Nanobody variants against the ATP-cone domain of 2-phosphoglycerate kinase

The surface this nanobody covers runs from a set of strands across neighbouring helices, mixing nonpolar side chains with charged ones. It belongs to the target, the ATP-cone domain of 2-phosphoglycerate kinase from Methanothermobacter thermautotrophicus.

Target sequence: MIMVQGEVSGKKYTEPFSKGVLARSLTRAEMDPNRAYTFASRIEAHLKKNKVDLITIEELVEIVSEHLRKEDPEVAEKYMLWRKIRQCKE

Starting binder sequence: QWQLVESGGGLVQAGGSLRLSCTASGFTLSDYYVGWYRQTAGNEREWVAFIDEFGETSYADSVKGRFTISRDNAKNTVYLQMNSLKPEDTAVYYCAAGEEFIFEGIHWGQGTPVTVSS

Modelled complex:
């Protein structure tokens, strides 16, 4: 199982990687829902191929962004903007 | 006014069962990914169970086969059914809901303590 790790107030938390969670984030960035789920499946396959068991949010976002820039640069920019705005609402 | 309220915790003997509830007010919980976490003193919160908005579930290895997460959208509630409880399951249990990563989510509940005695 692939786990995603983050840090809140100096404490570390983990949750499972979810294709559904990632796909929802991409549709919020205006990606077609079917393309978003297919893309999320490719990200999952990439992580499994590299034998990733644990990844930080920052590392995951970088991998997603790199793949998005190649496939859909506009979605990549919107995705990063939504992430930045959310982090500021803390 | 977003709120998540956990309930259903208590003292139970090993081998027993409890059902925890996580009820949302001020928002529609079925639109969100929901996780259960647990924490013992001096430790980080440990992920226990997860349900996404599509109904797919995941469980930590330590609880797989014993715990079941589910939704009741009519009651705006997510449940954690805990069976075959062990003393190692003693912790404060928290639910959290989010649009992206749950720990970066909108709100944590205040927690409901569970004590499993030998």
């Amino acid at each position: 199982m692939i786990m995603v790790q983050g840090e809140v107030s100096g404490k570390k938390y983990t949750e499972p990687f979810s294709k559904g969670v990632l796909a929802r984030s991409l549709t919020r960035a205006e990606m077609d829902p079917n393309r978003a789920y297919t893309f999320a499946s490719r990200i999952e396959a990439h992580l499994k191929k590299n034998k990733v068991d644990l990844i930080t949010i920052e590392e995951l976002v970088e991998i997603v962004s790199e793949h998005l820039r190649k496939e859909d640069p506009e979605v990549a920019e919107k995705y990063m903007l939504w992430r930045k705005i959310r982090q500021c609402k803390e | 006014q977003w709120q998540l309220v956990e309930s259903g915790g208590g003292l139970v003997q090993a081998g027993g069962s409890l059902r925890l509830s996580c009820t949302a007010s001020g928002f529609t919980l079925s639109d969100y990914y929901v996780g259960w976490y647990r924490q013992t003193a001096g430790n980080e919160r440990e992920w226990v169970a997860f349900i996404d908005e599509f109904g797919e579930t995941s469980y930590a290895d330590s609880v797989k086969g014993r715990f079941t997460i589910s939704r009741d959208n009519a009651k705006n509630t997510v449940y954690l059914q805990m069976n075959s409880l062990k003393p190692e399951d003693t912790a404060v249990y928290y639910c959290a809901a989010g649009e992206e990563f749950i720990f970066e989510g909108i709100h944590w509940g205040q927690g409901t303590p569970v004590t499993v005695s030998s």

All structures and binding outcomes here come from computation, not experiment. Residues are numbered sequentially along each chain, without an antibody scheme. Each candidate makes one change to the running best, which is initially the starting binder.

1. Binder Phe101, in CDR3, rests against target Val4, Glu15, Ile57 and Leu60; how does Phe101→Leu fare? The candidate is about level by the score and is not kept. Leucine touches target Val21, Leu22 and Ile57, and its backbone hydrogen-bonds to Ser25, so the new contacts may offset the lost ones.

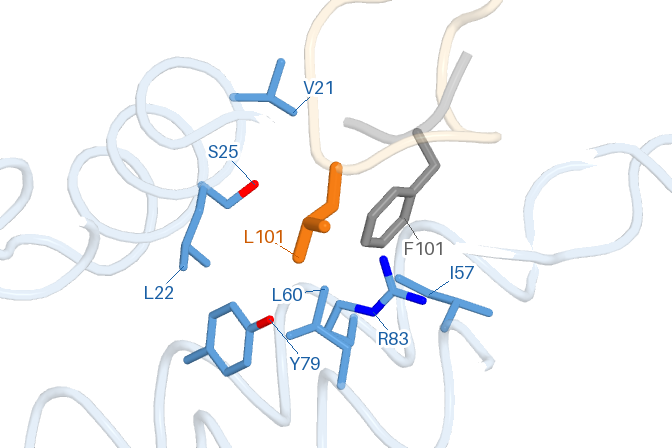
Phe101→Leu, with the old side chain gray, the new one orange and target residues, including Val21, Leu22, Ser25 and Ile57, blue. In every panel, a dashed line is a polar contact in that particular model; the text goes by what most predictions agree on, which may be fewer bonds.

2. What if the same ring, with its mostly nonpolar contacts, is removed by Phe101→Ser? By the score, this is inferior to the starting binder. No reliable bound arrangement emerges, so lost nonpolar packing is only a possible explanation.

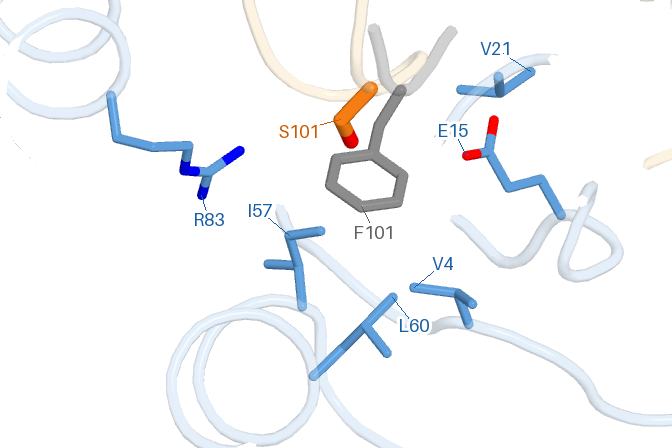
Phe101→Ser near target Val4, Glu15, Ile57 and Leu60.

3. In CDR2, binder Glu53 forms a salt bridge with target Arg24; what comes of Glu53→Met? The candidate is superior by the score and becomes the running best. Methionine lies against target Val21 and Arg24, while binder Phe103 loses touch with target Tyr13. A flexible nonpolar chain probably suits the valine and the hydrocarbon stem of the arginine better than a charge does.

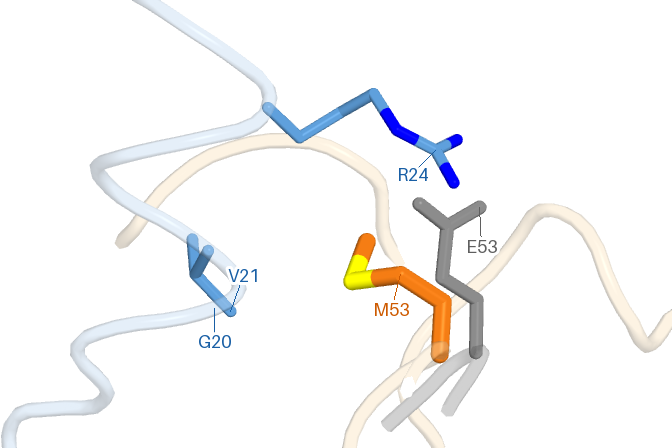
Glu53→Met beside target Gly20, Val21 and Arg24.

4. Binder Phe50, also in CDR2, covers target Pro16 and Ser18; what does Phe50→Met do? The two designs are comparable by the score, and Phe50 stays. Methionine reaches the same residues, suggesting that this spot does not require an aromatic ring.

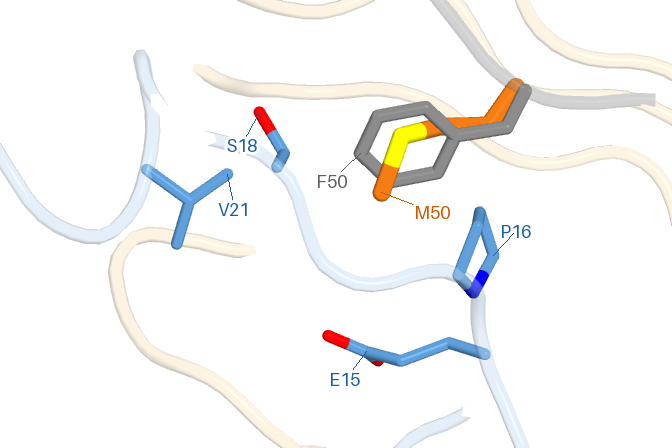
Phe50→Met with target Glu15, Pro16, Ser18 and Val21.

5. With binder Met53 lying against target Val21 and Arg24, how does Met53→Asn compare? It proves inferior by the score. Asparagine only grazes target Gly20, Val21 and Arg24, and is probably too short and polar to replace the methionine. New contacts from binder Phe54 to target Tyr37 and from binder Phe103 to target Tyr13 do not make up the difference.

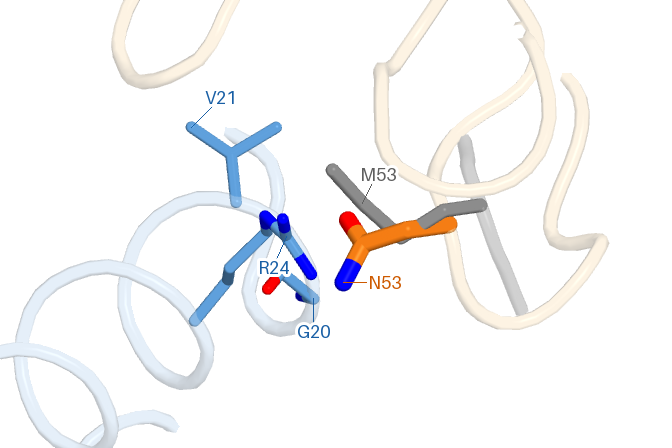
Met53→Asn beside target Gly20, Val21 and Arg24.

6. Binder Ser58, in CDR2, touches target Met1 and Pro16; what follows from Ser58→Gly? The score marks this candidate as inferior. Glycine makes no lasting target contact, and binder Tyr33 loses its hydrogen bond to target Glu15, although binder Phe103 regains target Tyr13. Removing the side chain may both cost packing and loosen the backbone.

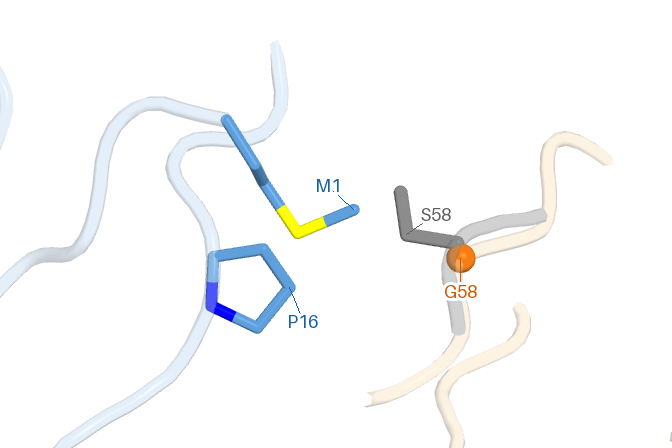
Ser58→Gly next to target Met1 and Pro16.

7. In CDR3, binder Glu104 leans on target Arg86 and forms a salt bridge with it; where does Glu104→Met stand? It is roughly equal by the score, so Glu104 remains. Methionine contacts target Arg86 and Gln87, while binder Phe101 parts from target Val4 and Phe17. This particular salt bridge appears replaceable.

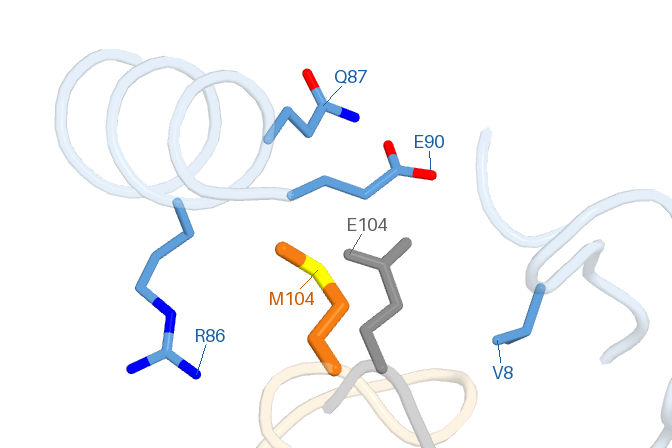
Glu104→Met with target Val8, Arg86, Gln87 and Glu90.

8. Binder Phe101 now sits among target Val4, Phe17, Val21, Leu22, Ile57 and Leu60; what does Phe101→Ser do with Met53 present? This time the candidate is about level by the score, and it is not kept. Serine merely brushes target Glu15, Val21 and Ile57, and binder Glu100 loses its hydrogen bond to target Ser25. The contacts do not explain why these losses cost so little.

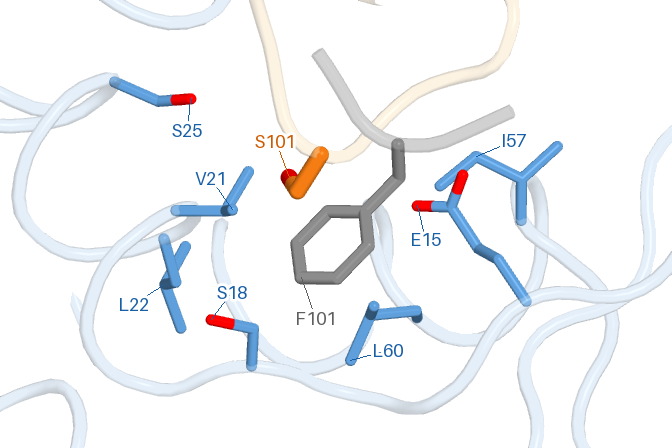
Phe101→Ser among target Glu15, Val21, Leu22, Ser25 and Ile57.

9. How does Phe50→Trp fare, where the binder's phenyl ring covers target Pro16 and Ser18? It is far inferior by the score. Tryptophan retains only Pro16, binder Asp52 loses its hydrogen bond to target Ser18, and binder Phe101 leaves target Val4, though binder Glu100 gains packing against target Arg28. Since methionine is tolerated here, the likely problem is the bulk of the rigid double ring.

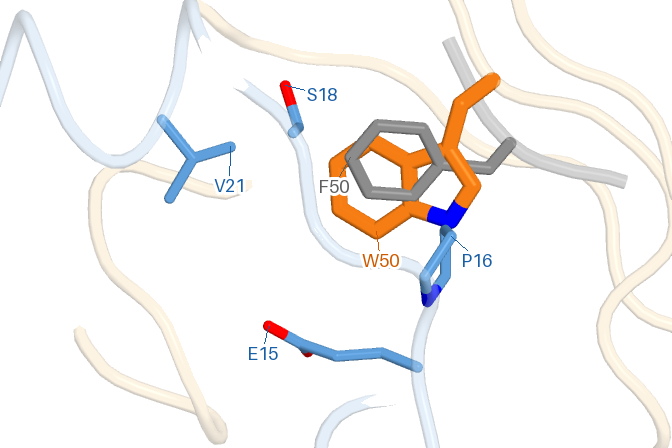
Phe50→Trp with target Glu15, Pro16, Ser18 and Val21.

10. What happens when Phe101→Trp alters the binder ring in the nonpolar patch around target Val21 and Ile57? The result is inferior by the score. Tryptophan keeps target Val4, Val21, Ile57 and Leu60 but loses Phe17 and Leu22. Binder Glu100 gives up its bond to target Ser25, and binder Ile102 leaves target Gln5 and Gly6, while binder Phe103 gains target Val8 and Tyr13. The larger ring seems to displace its loop neighbours.

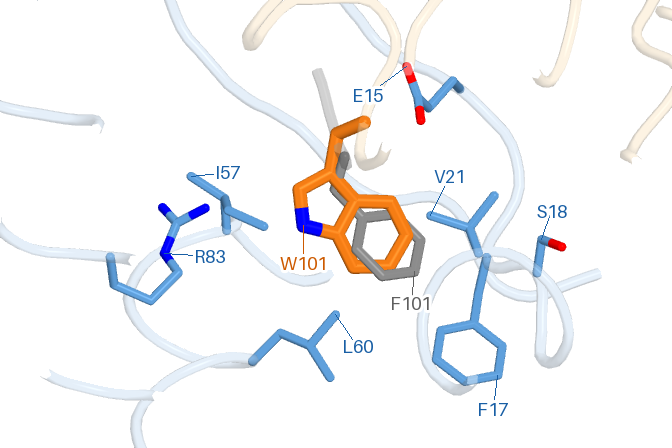
Phe101→Trp among target Phe17, Val21, Ile57 and Leu60.

11. Binder Met53 contacts target Val21 and Arg24; what is the effect of Met53→Asp? By the score, the candidate is inferior to the running best. Aspartate forms a salt bridge with Arg24 but gives up Val21, and binder Phe101 loses target Phe17. Together with glutamate and asparagine, this suggests that nonpolar packing matters more here than charge pairing.

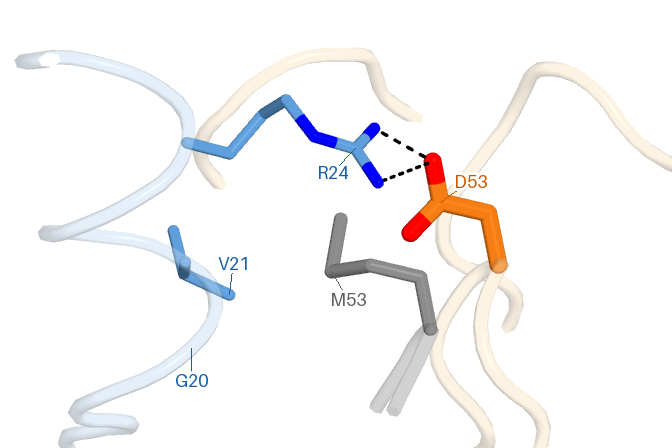
Met53→Asp beside target Gly20, Val21 and Arg24.

12. Binder Phe103, in CDR3, makes only glancing contact with target Val8 and Glu15; how does Phe103→Glu compare? Superior by the score, it becomes the running best, carrying Met53 with it. Glu103 forms a salt bridge with target Arg86. Binder Glu104 leaves that arginine to touch target Val8 and hydrogen-bond to the backbone of target Ser9. The gain plausibly comes from both binder residues finding suitable partners.

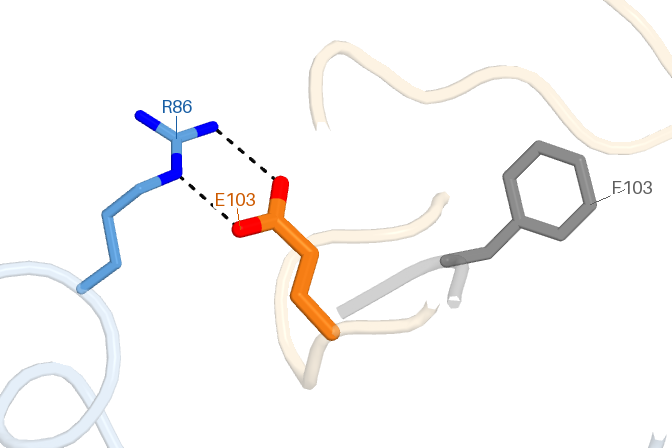
Phe103→Glu near target Arg86, with the old binder laid onto the new pose.

13. Given the salt bridge between binder Glu103 and target Arg86, what does Glu103→Arg bring? This candidate is inferior by the score. The new arginine touches Arg86, but like charges replace the salt bridge and probably unsettle the loop. The hydrogen bonds from binder Ile102 to target Glu15 and from binder Glu104 to target Ser9 both disappear.

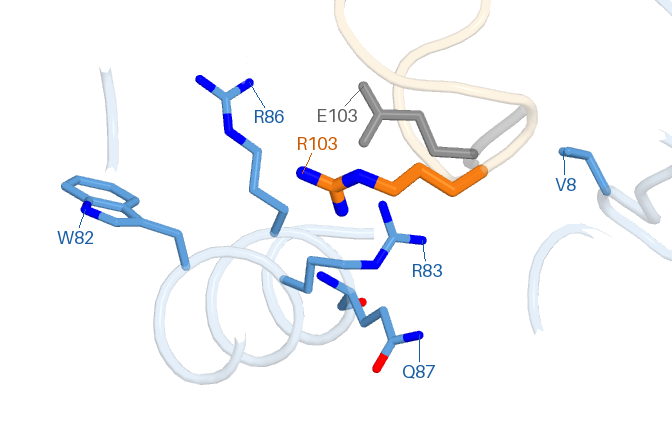
Glu103→Arg with target Val8, Arg83, Arg86 and Gln87.

14. Binder Ser58 now touches only target Pro16; how does Ser58→Asp fare? The score is essentially unchanged, and Ser58 stays. Aspartate contacts target Met1 and Pro16. Set beside the glycine result, this suggests that having a small side chain here matters more than its charge.

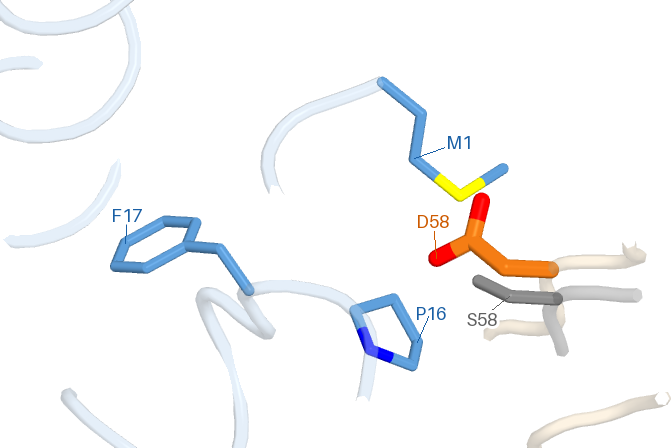
Ser58→Asp next to target Met1, Pro16 and Phe17.

15. Farther along CDR3, binder Ile106 rests on target Val8; what comes of Ile106→Met? The candidate is on a par with the running best by the score and is not kept. Methionine leaves Val8 and only skims target Glu15, so the isoleucine's contact probably contributes little.

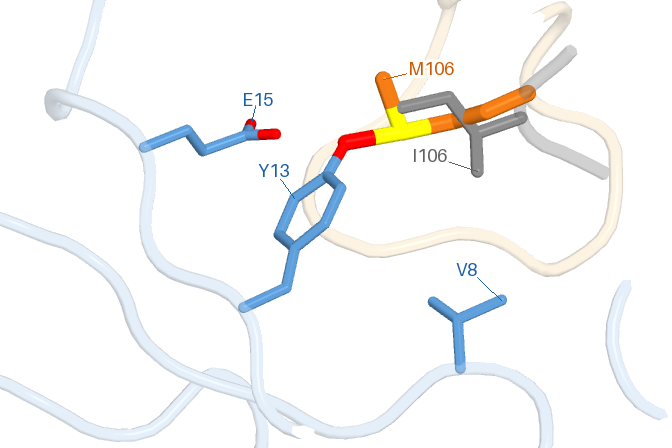
Ile106→Met near target Val8, Tyr13 and Glu15.

16. Binder Ile102, in CDR3, lies against target Gln5, Gly6, Tyr13 and Glu15, with its backbone hydrogen-bonded to Glu15; what does Ile102→Val do? The outcome is far inferior by the score. Valine keeps Gly6, Glu15 and the hydrogen bond but loses Gln5 and Tyr13, while binder Ser58 gains target Met1. Isoleucine's extra carbon apparently supplies important reach across the target's strands.

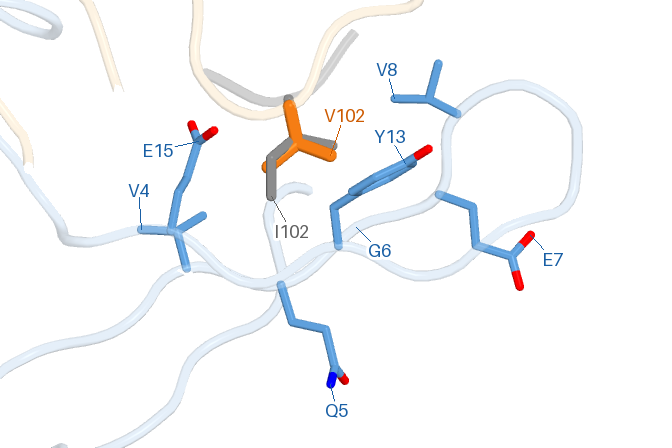
Ile102→Val against target Gln5, Gly6, Tyr13 and Glu15.

17. From the same seat on the target's strands, how does binder Ile102→Tyr compare? It too is far inferior by the score. Tyrosine contacts target Ile57 and Arg83 instead, without the backbone bond to Glu15. Binder Ser58 loses target Pro16, and binder Glu100 loses its bond to target Ser25 and its packing against Arg86. The ring probably cannot fit where isoleucine sits.

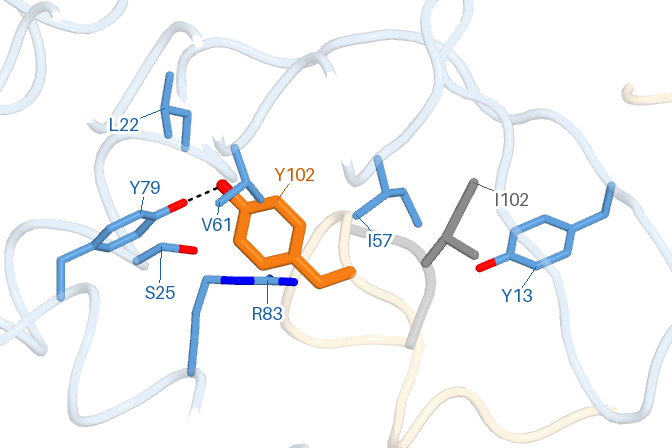
Ile102→Tyr with target Tyr13, Ser25, Ile57 and Arg83.

18. Binder Phe101 now contacts target Val4, Phe17, Ser18, Val21, Leu22, Ile57 and Leu60; what follows from Phe101→Tyr? The score rates it superior, and Tyr101 joins Met53 and Glu103 in the running best. Tyrosine retains Val4, Val21, Ile57 and Leu60. Binder Glu100 gains a salt bridge with target Arg86, and binder Ser58 reaches target Met1. The hydroxyl has no evident partner, so the benefit may be indirect.

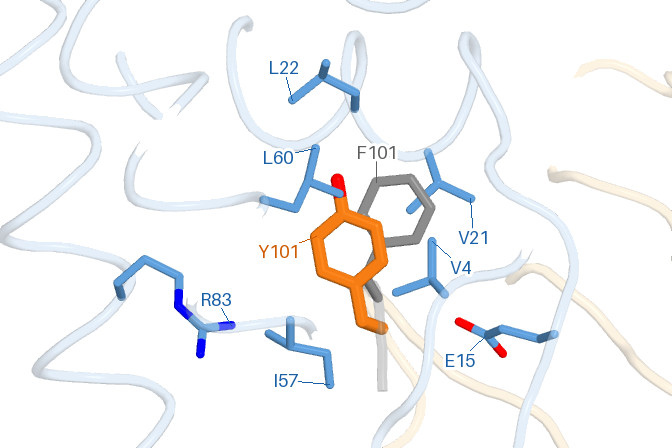
Phe101→Tyr among target Val4, Val21, Ile57 and Leu60.

19. Binder Ile102 touches target Tyr13 and Glu15 and keeps its backbone bond to Glu15; where does Ile102→Leu stand? By the score it is inferior, so Ile102 remains. Leucine shifts to target Arg83 and Arg86, binder Glu100 and Glu103 lose their salt bridges to Arg83, and binder Arg45 leaves target Tyr13. New contacts from binder Glu99 to target Arg28 and from binder Tyr101 to target Phe17 and Ser18 do not compensate. Leucine matches isoleucine in size, so branching is the likely difference.

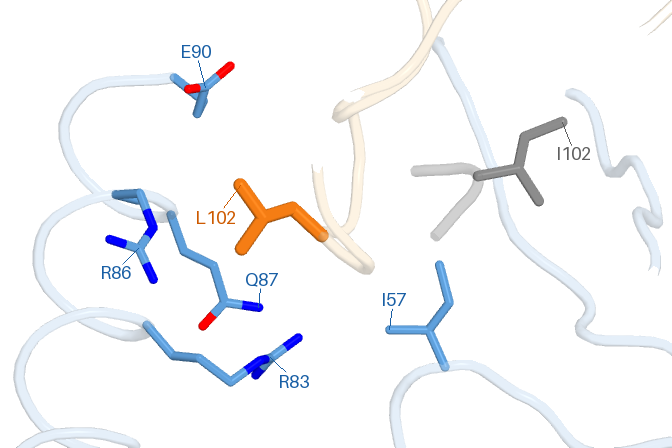
Ile102→Leu near target Ile57, Arg83 and Arg86, with the old binder laid onto the new pose.

The overall best design carries Glu53→Met, Phe101→Tyr and Phe103→Glu. It is far superior to the starting binder by the score, and its interface is predicted with confidence.

Its sequence: QWQLVESGGGLVQAGGSLRLSCTASGFTLSDYYVGWYRQTAGNEREWVAFIDMFGETSYADSVKGRFTISRDNAKNTVYLQMNSLKPEDTAVYYCAAGEEYIEEGIHWGQGTPVTVSS

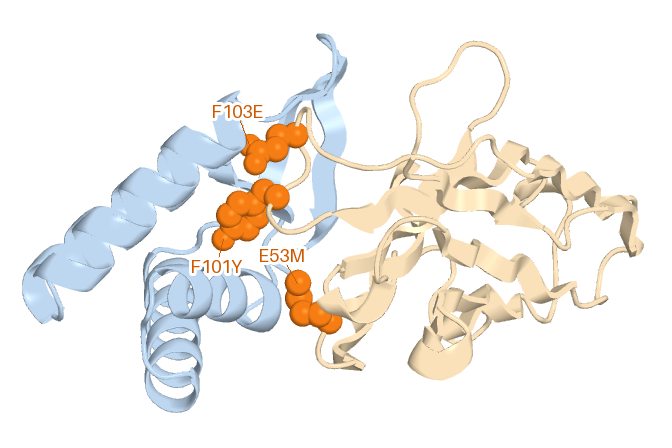
The whole final complex, with the target pale blue, the binder pale orange and the side chains that differ from the start as orange spheres.

The predictions favor a CDR3 that meets three parts of the target. On the strands, binder position 102 is best as isoleucine, lying against target Tyr13 and Glu15 with a backbone bond to Glu15. In the nonpolar patch of target Val4, Val21, Ile57 and Leu60, binder position 101 does best as tyrosine, although the cost of a small residue there depends on the rest of the design. Facing target Arg28, Arg83 and Arg86, binder Glu99, Glu100 and Glu103 supply negative charge, with only position 103 tested directly.

In the binder's CDR2, the predictions favor methionine at 53 against target Val21 and Arg24, phenylalanine or methionine at 50 over target Pro16 and Ser18, and a small side chain such as serine or aspartate at 58. Binder positions 104 and 106 each tolerate methionine in the designs where it is tried. For predicted binding, the binder residues to avoid are valine, leucine or tyrosine at 102, tryptophan at 50 or 101, asparagine or an acid at 53, glycine at 58 and arginine at 103.